The surface this binder covered on the DUF1902 domain-containing protein from Eubacteriales was mostly strands and their adjoining loops, with some helix alongside. The binder was an antibody Fv, numbered here sequentially along each chain. All structures and outcomes were computed, with no assay behind them.

Target: MKYVVFSCETADPEQEIGCTYGIYAENLRISDITSIREEAEELAALLNRMEVSPIHFRDVVEDFVEEKSSL

Starting antibody: VH: EVQLVESGGGLVQPGGSLRLSCAASGFTLNNYFIHWVRQAPGKGLEWVASIFNNGGLTSYADSVKGRFTISADTSKNTAYLQMNSLRAEDTAVYYCARSEDNYSDRKLERVKLYFSYWGQGTLVTVSS VL: DIQMTQSPSSLSASVGDRVTITCRASQSISNYLAWYQQKPGKAPKLLIYSASSLQSGVPSRFSGSRSGTDFTLTISSLQPEDFATYYCQQWDSYPLTFGQGTKVEIK

In silico complex, binder last:
């Protein structure tokens, strides 16, 4: 399974909403994980290095996000 | 209004090349999965290739891997199918199609890889 | 690869008849199946997505259902404009695959 980063656009003509980032895993996705591309890339690298099963994809994402917000 | 308009079909000899274009309007192509689906005369539908340009994702049917390349030019809102080493069995009407896109906030989702919008098709004939 | 076996390959029916078309997947695809209608010389048109969800603008006489790996498209009361070829397509995994089609002819 290969995990790749994509940008989730929420275009606001007033420029109040920036880019967020999500992750695709072939036919699965989780959008709006973080507004920081480098965090999304770090998470994708973790998912790929650990060869995370699709059934654990969401749990790993949630744990990662919780860890980043507690720092 | 969502529209997809294919062009670039024609007559070509075996071993030749063609590039098909799919001009999109009414939506930003970079944010959607775009597909090529072909139909040989009197036959059924066959998926050929898909692109999600935003994520750098491409996929190909085994029958075209190594010969066809799907790409997109976001400045022109256009997808392309470069077809090399053409064979008689590549003769078909080639349709461009788009999948739906409805992102959900941080939920695990199945990618919706069905074809909500279709172009009119462009005919490719590979014949001596 | 997931093979989609569609039946029958063709049928004839009268206006007002109930018509059913079956598509079988070679393995579990959950509800990740779509149905299309194609009229001669035209591009396909999406009818049903996610096995049973009706696409916007499609008449309510069209419906879809699933039982395991067997999927059914039903036209509750056939109309003259329903003369077409119908295709199923799985979107569970790549390669995306279609059934062979069912041609519906009106008597």
């Amino acid at each position: 399974m290969k995990y790749v980063v994509f940008s989730c656009e929420t275009a606001d003509p007033e420029q109040e909403i920036g880019c967020t980032y999500g992750i695709y895993a072939e036919n699965l996705r989780i959008s709006d994980i973080t507004s920081i591309r480098e965090e999304a890339e770090e998470l994708a690298a973790l998912l790929n290095r650990m060869e995370v099963s699709p059934i654990h994809f969401r749990d790993v994402v949630e744990d990662f996000v919780e860890e980043k917000s507690s720092l | 209004e969502v529209q997809l308009v294919e062009s670039g079909g024609g007559l070509v000899q075996p071993g030749g090349s063609l590039r098909l274009s799919c001009a999109a309007s009414g939506f930003t192509l970079n944010n959607y999965f775009i597909h090529w689906v072909r139909q040989a005369p009197g036959k059924g539908l066959e998926w050929v290739a898909s692109i999600f340009n935003n994520g750098g994702l491409t996929s190909y049917a085994d029958s075209v891997k190594g010969r066809f390349t799907i790409s997109a030019d976001t400045s022109k809102n256009t997808a392309y199918l470069q077809m090399n080493s053409l064979r008689a069995e590549d003769t078909a009407v080639y349709y461009c199609a788009r999948s739906e896109d409805n992102y959900s906030d941080r939920k695990l989702e199945r990618v919706k890889l069905y074809f909500s919008y279709w172009g009119q098709g462009t005919l490719v004939t590979v014949s001596s | 690869d997931i093979q989609m076996t569609q039946s029958p390959s063709s049928l004839s029916a009268s206006v007002g008849d109930r018509v059913t078309i079956t598509c079988r997947a070679s393995q579990s695809i959950s509800n990740y199946l779509a149905w299309y209608q194609q009229k001669p010389g035209k591009a396909p048109k999406l009818l049903i997505y996610s096995a049973s969800s009706l696409q916007s603008g499609v008449p309510s006489r069209f419906s879809g259902s699933r039982s395991g790996t067997d999927f059914t498209l039903t036209i509750s009361s056939l109309q003259p404009e329903d003369f077409a070829t119908y295709y199923c397509q799985q979107w569970d995994s790549y390669p995306l695959t279609f059934g062979q089609g069912t041609k519906v002819e009106i008597k």

The first design made heavy Leu57Gly in CDR-H2, where leucine rested against target Val4 and Tyr24. Predicted affinity fell sharply, and the parent stayed. Glycine made a backbone hydrogen bond to Tyr24, which apparently could not replace the hydrophobic packing.

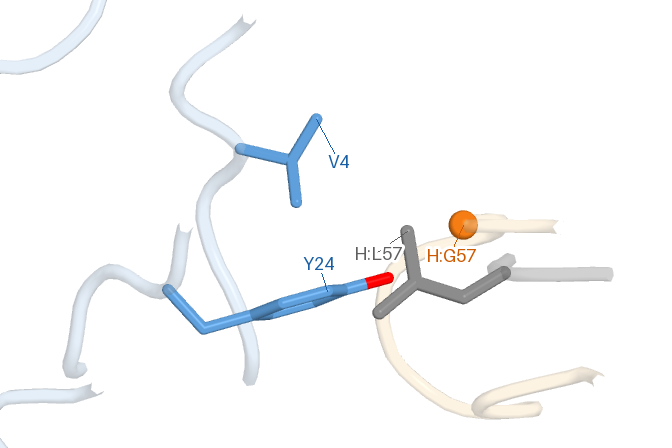
Heavy Leu57Gly by target Val4 and Tyr24, with the old side chain gray, the new one orange and target residues blue. Only one of the repeated predictions is pictured each time, with dashes for its possible hydrogen bonds; the discussion ignores those that don't recur across predictions.

Next came heavy Phe33His in CDR-H1 with heavy Asp105Gly in CDR-H3. The phenylalanine lay against target Tyr24, and the aspartate sat near target Asp32. This variant showed better predicted binding and became the parent. Histidine kept the Tyr24 contact, while glycine only grazed target Ser31 and Asp32. Relief of charge repulsion is plausible, though neither mutation was tested alone.

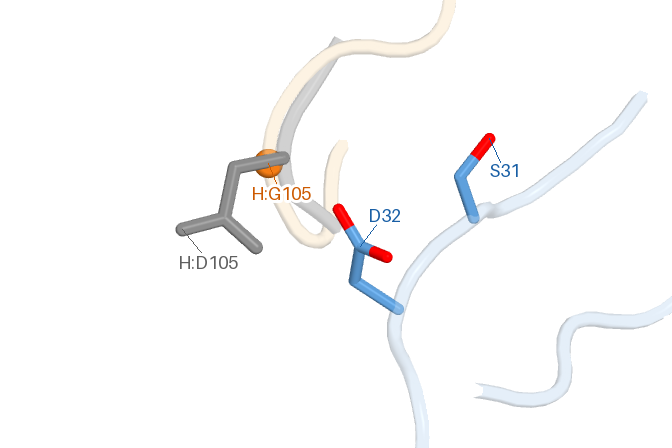
Heavy Asp105Gly beside target Ser31 and Asp32.

Heavy Leu57Val and Gly105Asp changed the leucine on target Val4 and Tyr24 and the glycine near target Asp32. My read of the prediction was a large loss in affinity, so both were dropped. Valine no longer reached Val4, and an acid was back near Asp32; either could have contributed.

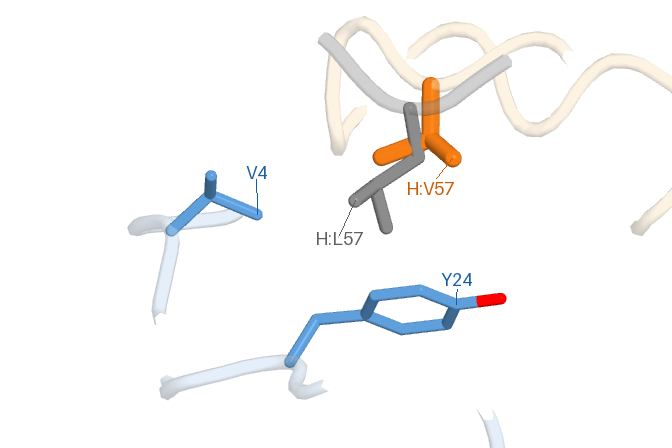
Heavy Leu57Val with target Val4 and Tyr24.

Heavy Leu57Ile altered the same leucine, together with heavy Asp101Tyr, at an aspartate salt-bridged to target Arg29. In the model the pair hurt binding and was discarded. Isoleucine still met target Val4 and Tyr24, whereas tyrosine made only glancing contacts, so I suspect the lost salt bridge.

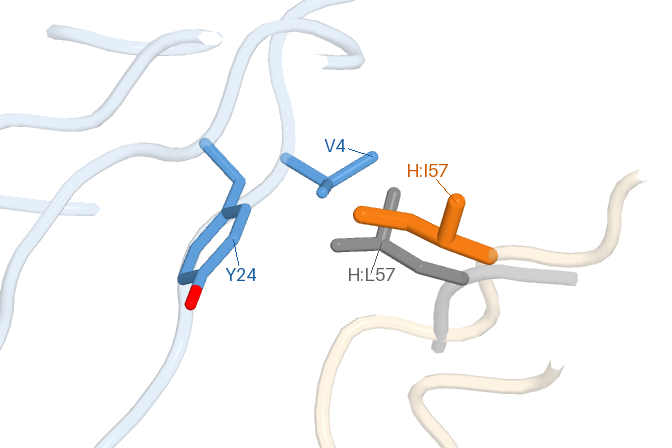
Heavy Leu57Ile with target Val4 and Tyr24.

Heavy Tyr103Arg and Leu108Ile both lay in CDR-H3. The tyrosine covered target Phe6, Cys8, Arg29 and Ser31, and the leucine sat against target Leu28, Ile30 and Phe57. The combination strongly disfavored predicted binding and was not kept. Arginine touched Cys8, hydrogen-bonded to the target Glu9 backbone and paired with target Asp32. Isoleucine kept leucine's partners and added target Arg58. These contacts did not explain the loss.

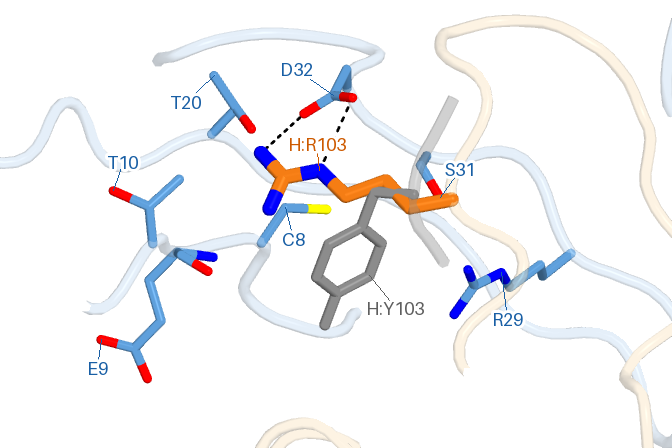
Heavy Tyr103Arg among target Cys8, Glu9, Arg29, Ser31 and Asp32.

Heavy Arg110Ser replaced an arginine leaning on target Asn27, while light Tyr94His changed a CDR-L3 residue with no stable target contact. Computed affinity fell, leaving the parent in place. Serine hardly reached target Asn27 or Leu28, and histidine found no steady partner. I could not separate their effects.

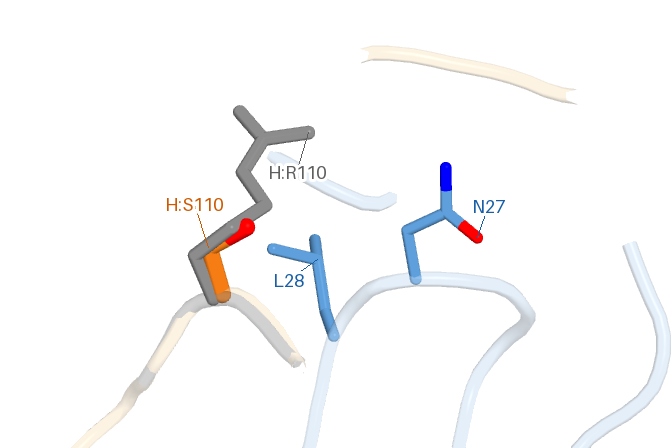
Heavy Arg110Ser near target Asn27 and Leu28.

Heavy Arg110Thr changed that arginine on target Asn27 by itself. The variant showed essentially unchanged predicted binding and was not adopted. Threonine only brushed Asn27, while heavy Arg106 gained a salt bridge to target Glu62. The long side chain at 110 seemed dispensable, perhaps because neighbors compensated.

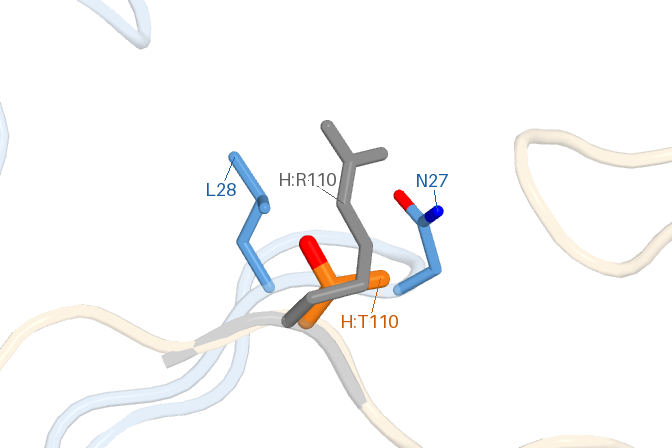
Heavy Arg110Thr near target Asn27 and Leu28.

Heavy Tyr103Ala removed the ring spanning target Phe6, Cys8, Arg29 and Ser31, and came with heavy Leu113Met, at a position without lasting target contact. I read this prediction as a loss in affinity, and the parent stood. Alanine retained only Arg29 and methionine engaged nothing consistently, which suggested that 103 needed reach.

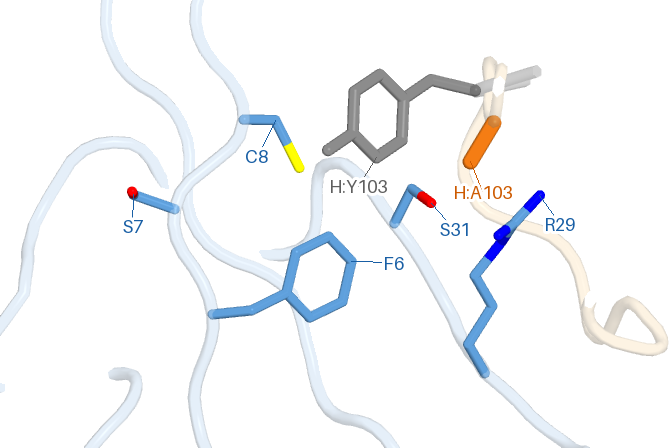
Heavy Tyr103Ala with target Phe6, Cys8, Arg29 and Ser31.

Heavy His33Phe and Arg110Asn changed the residues on target Tyr24 and Asn27, respectively. Together they hurt modelled binding and were set aside. Phenylalanine still lay on Tyr24, while asparagine scarcely met Asn27. Since threonine had been tolerated at 110, histidine may have been preferable at 33, but this pair could not establish that.

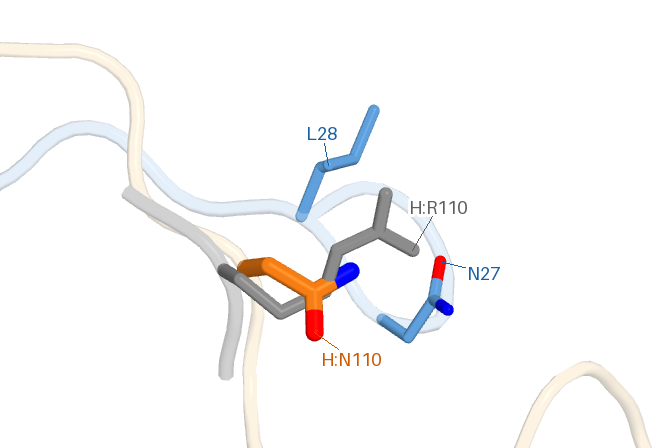
Heavy Arg110Asn near target Asn27 and Leu28.

Heavy Leu57Val and Leu108Val shortened the leucine on target Val4 and Tyr24 and the one on target Leu28, Ile30 and Phe57. This disfavored binding in the prediction, so both leucines stayed. Heavy Val57 missed Val4, and heavy Val108 traded Phe57 for target Arg58. Both were probably too short to fill their hydrophobic patches.

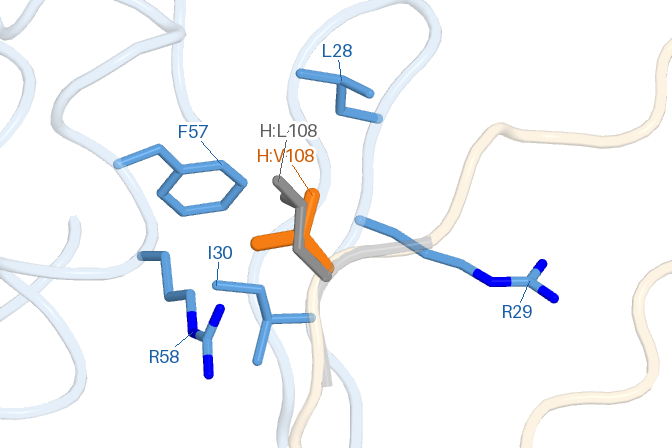
Heavy Leu108Val among target Leu28, Ile30, Phe57 and Arg58.

Heavy Tyr103Arg was then made alone, replacing the ring over target Phe6, Cys8, Arg29 and Ser31. Predicted affinity rose, and this became the parent. Arginine lay along Phe6, Arg29 and Ser31, and heavy Asn54 also picked up Phe6. Its long chain may have preserved packing despite the like charge of Arg29, though the contacts did not clearly explain a gain. The earlier loss now pointed to heavy Leu108Ile, alone or in combination with the arginine.

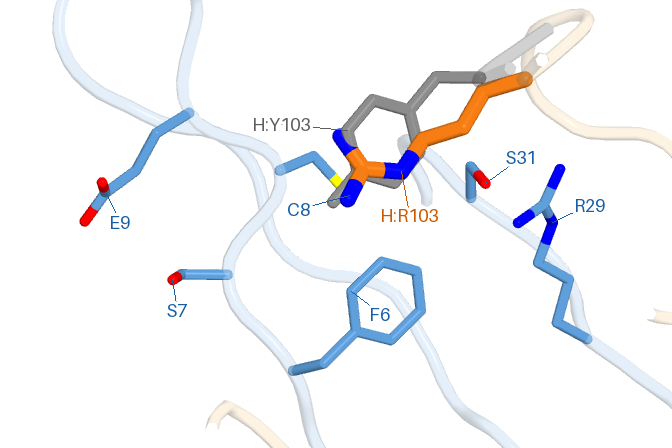
Heavy Tyr103Arg among target Phe6, Cys8, Glu9, Arg29 and Ser31.

Light Ser93Ala changed a CDR-L3 serine that skimmed target Asn27. Computed binding was about the same, and the parent was retained. Alanine sat just as loosely, so the hydroxyl probably contributed little.

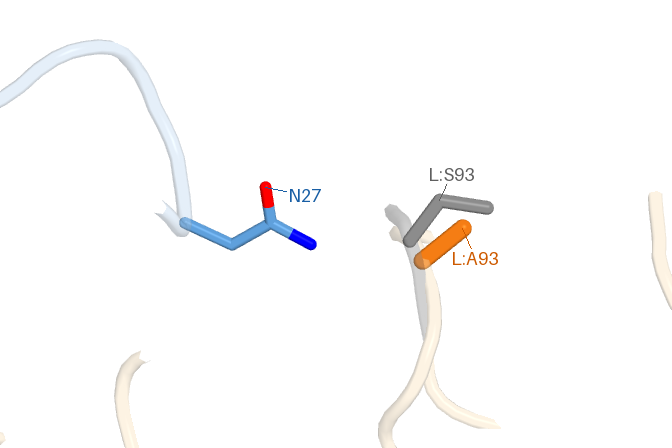
Light Ser93Ala beside target Asn27.

Heavy Phe52Pro and Leu57Arg changed CDR-H2, where phenylalanine rested on target Phe6 and Tyr24, and leucine on target Val4 and Tyr24. The prediction read to me as a loss in affinity, and neither was kept. Proline held only Tyr24, arginine approached the like-charged target Lys2, and heavy Asn54 and Arg103 both lost Phe6. Poorer packing and repulsion were likely causes.

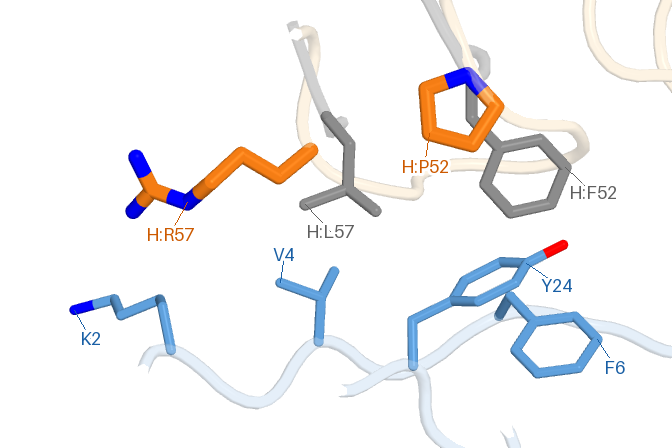
Heavy Leu57Arg and Phe52Pro with target Lys2, Val4, Phe6 and Tyr24.

Heavy Lys107Val, at a lysine loosely bordering target Arg29, Ile30 and Ser31, was paired with light Ser93Ala at the fringe of target Asn27. The pair helped predicted binding and formed the new parent. Both new residues remained peripheral, but heavy Gly105 gained a backbone hydrogen bond with the Ser31 backbone. Since Ser93Ala alone had been neutral, valine was the likelier cause, perhaps by steadying the extended loop or removing positive charge near Arg29.

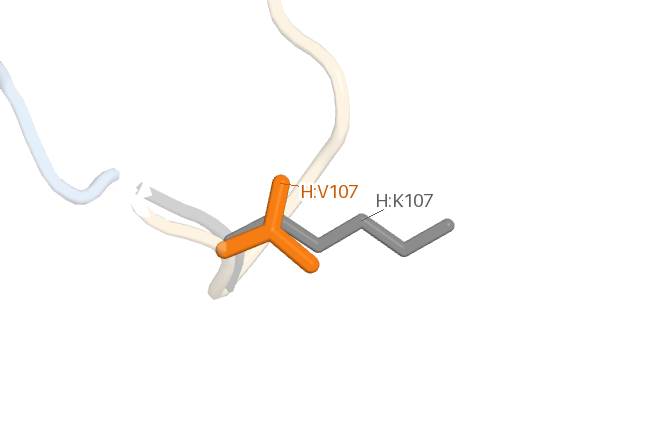
Heavy Lys107Val, with no target residue close enough to be drawn.

Heavy Glu109Trp replaced a glutamate that held target Arg29 through packing, a salt bridge and a backbone hydrogen bond. It strongly disfavored predicted binding and was rejected. The model could not place this variant with confidence, so I can only infer that losing the charge and adding bulk disrupted the site.

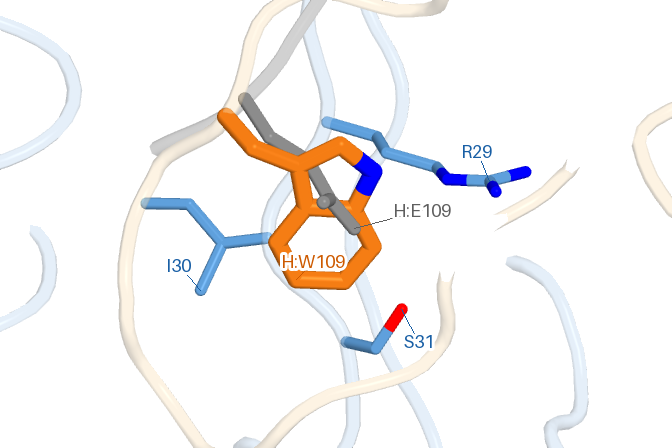
Heavy Glu109Trp with target Arg29, Ile30 and Ser31.

The best design carried heavy Phe33His, Tyr103Arg, Asp105Gly and Lys107Val, plus light Ser93Ala. It was predicted to bind far better than the starting antibody, with a confidently modelled interface.

Final antibody: VH: EVQLVESGGGLVQPGGSLRLSCAASGFTLNNYHIHWVRQAPGKGLEWVASIFNNGGLTSYADSVKGRFTISADTSKNTAYLQMNSLRAEDTAVYYCARSEDNRSGRVLERVKLYFSYWGQGTLVTVSS VL: DIQMTQSPSSLSASVGDRVTITCRASQSISNYLAWYQQKPGKAPKLLIYSASSLQSGVPSRFSGSRSGTDFTLTISSLQPEDFATYYCQQWDAYPLTFGQGTKVEIK

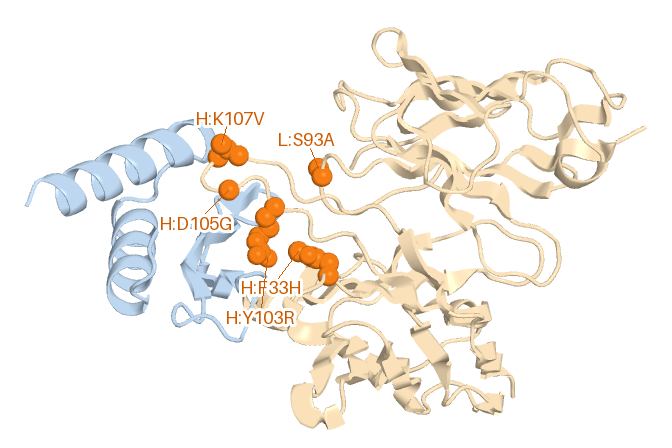
The final complex, with the target pale blue, the binder pale orange and side chains that differ from the start as orange spheres.

Overall, the predictions favored a heavy chain whose CDR-H3 made backbone hydrogen bonds along target Asn27, Arg29 and Ser31, with acids at heavy 101 and 109 pairing with Arg29. They favored hydrophobic cover on either side: heavy Phe52 and Leu57 over target Val4, Phe6 and Tyr24, and heavy Leu108 against target Ile30 and Phe57. Heavy 103 did best with a long arginine, and the preferred combinations had histidine at heavy 33, glycine at 105 and valine at 107. Heavy 110 tolerated threonine, and light 93 alanine. The things to avoid, often judged from paired mutations, were shortening or beta-branching either leucine, shrinking heavy 103, swapping the Arg29-binding acids for aromatics, and placing like charges near target Asp32 or Lys2.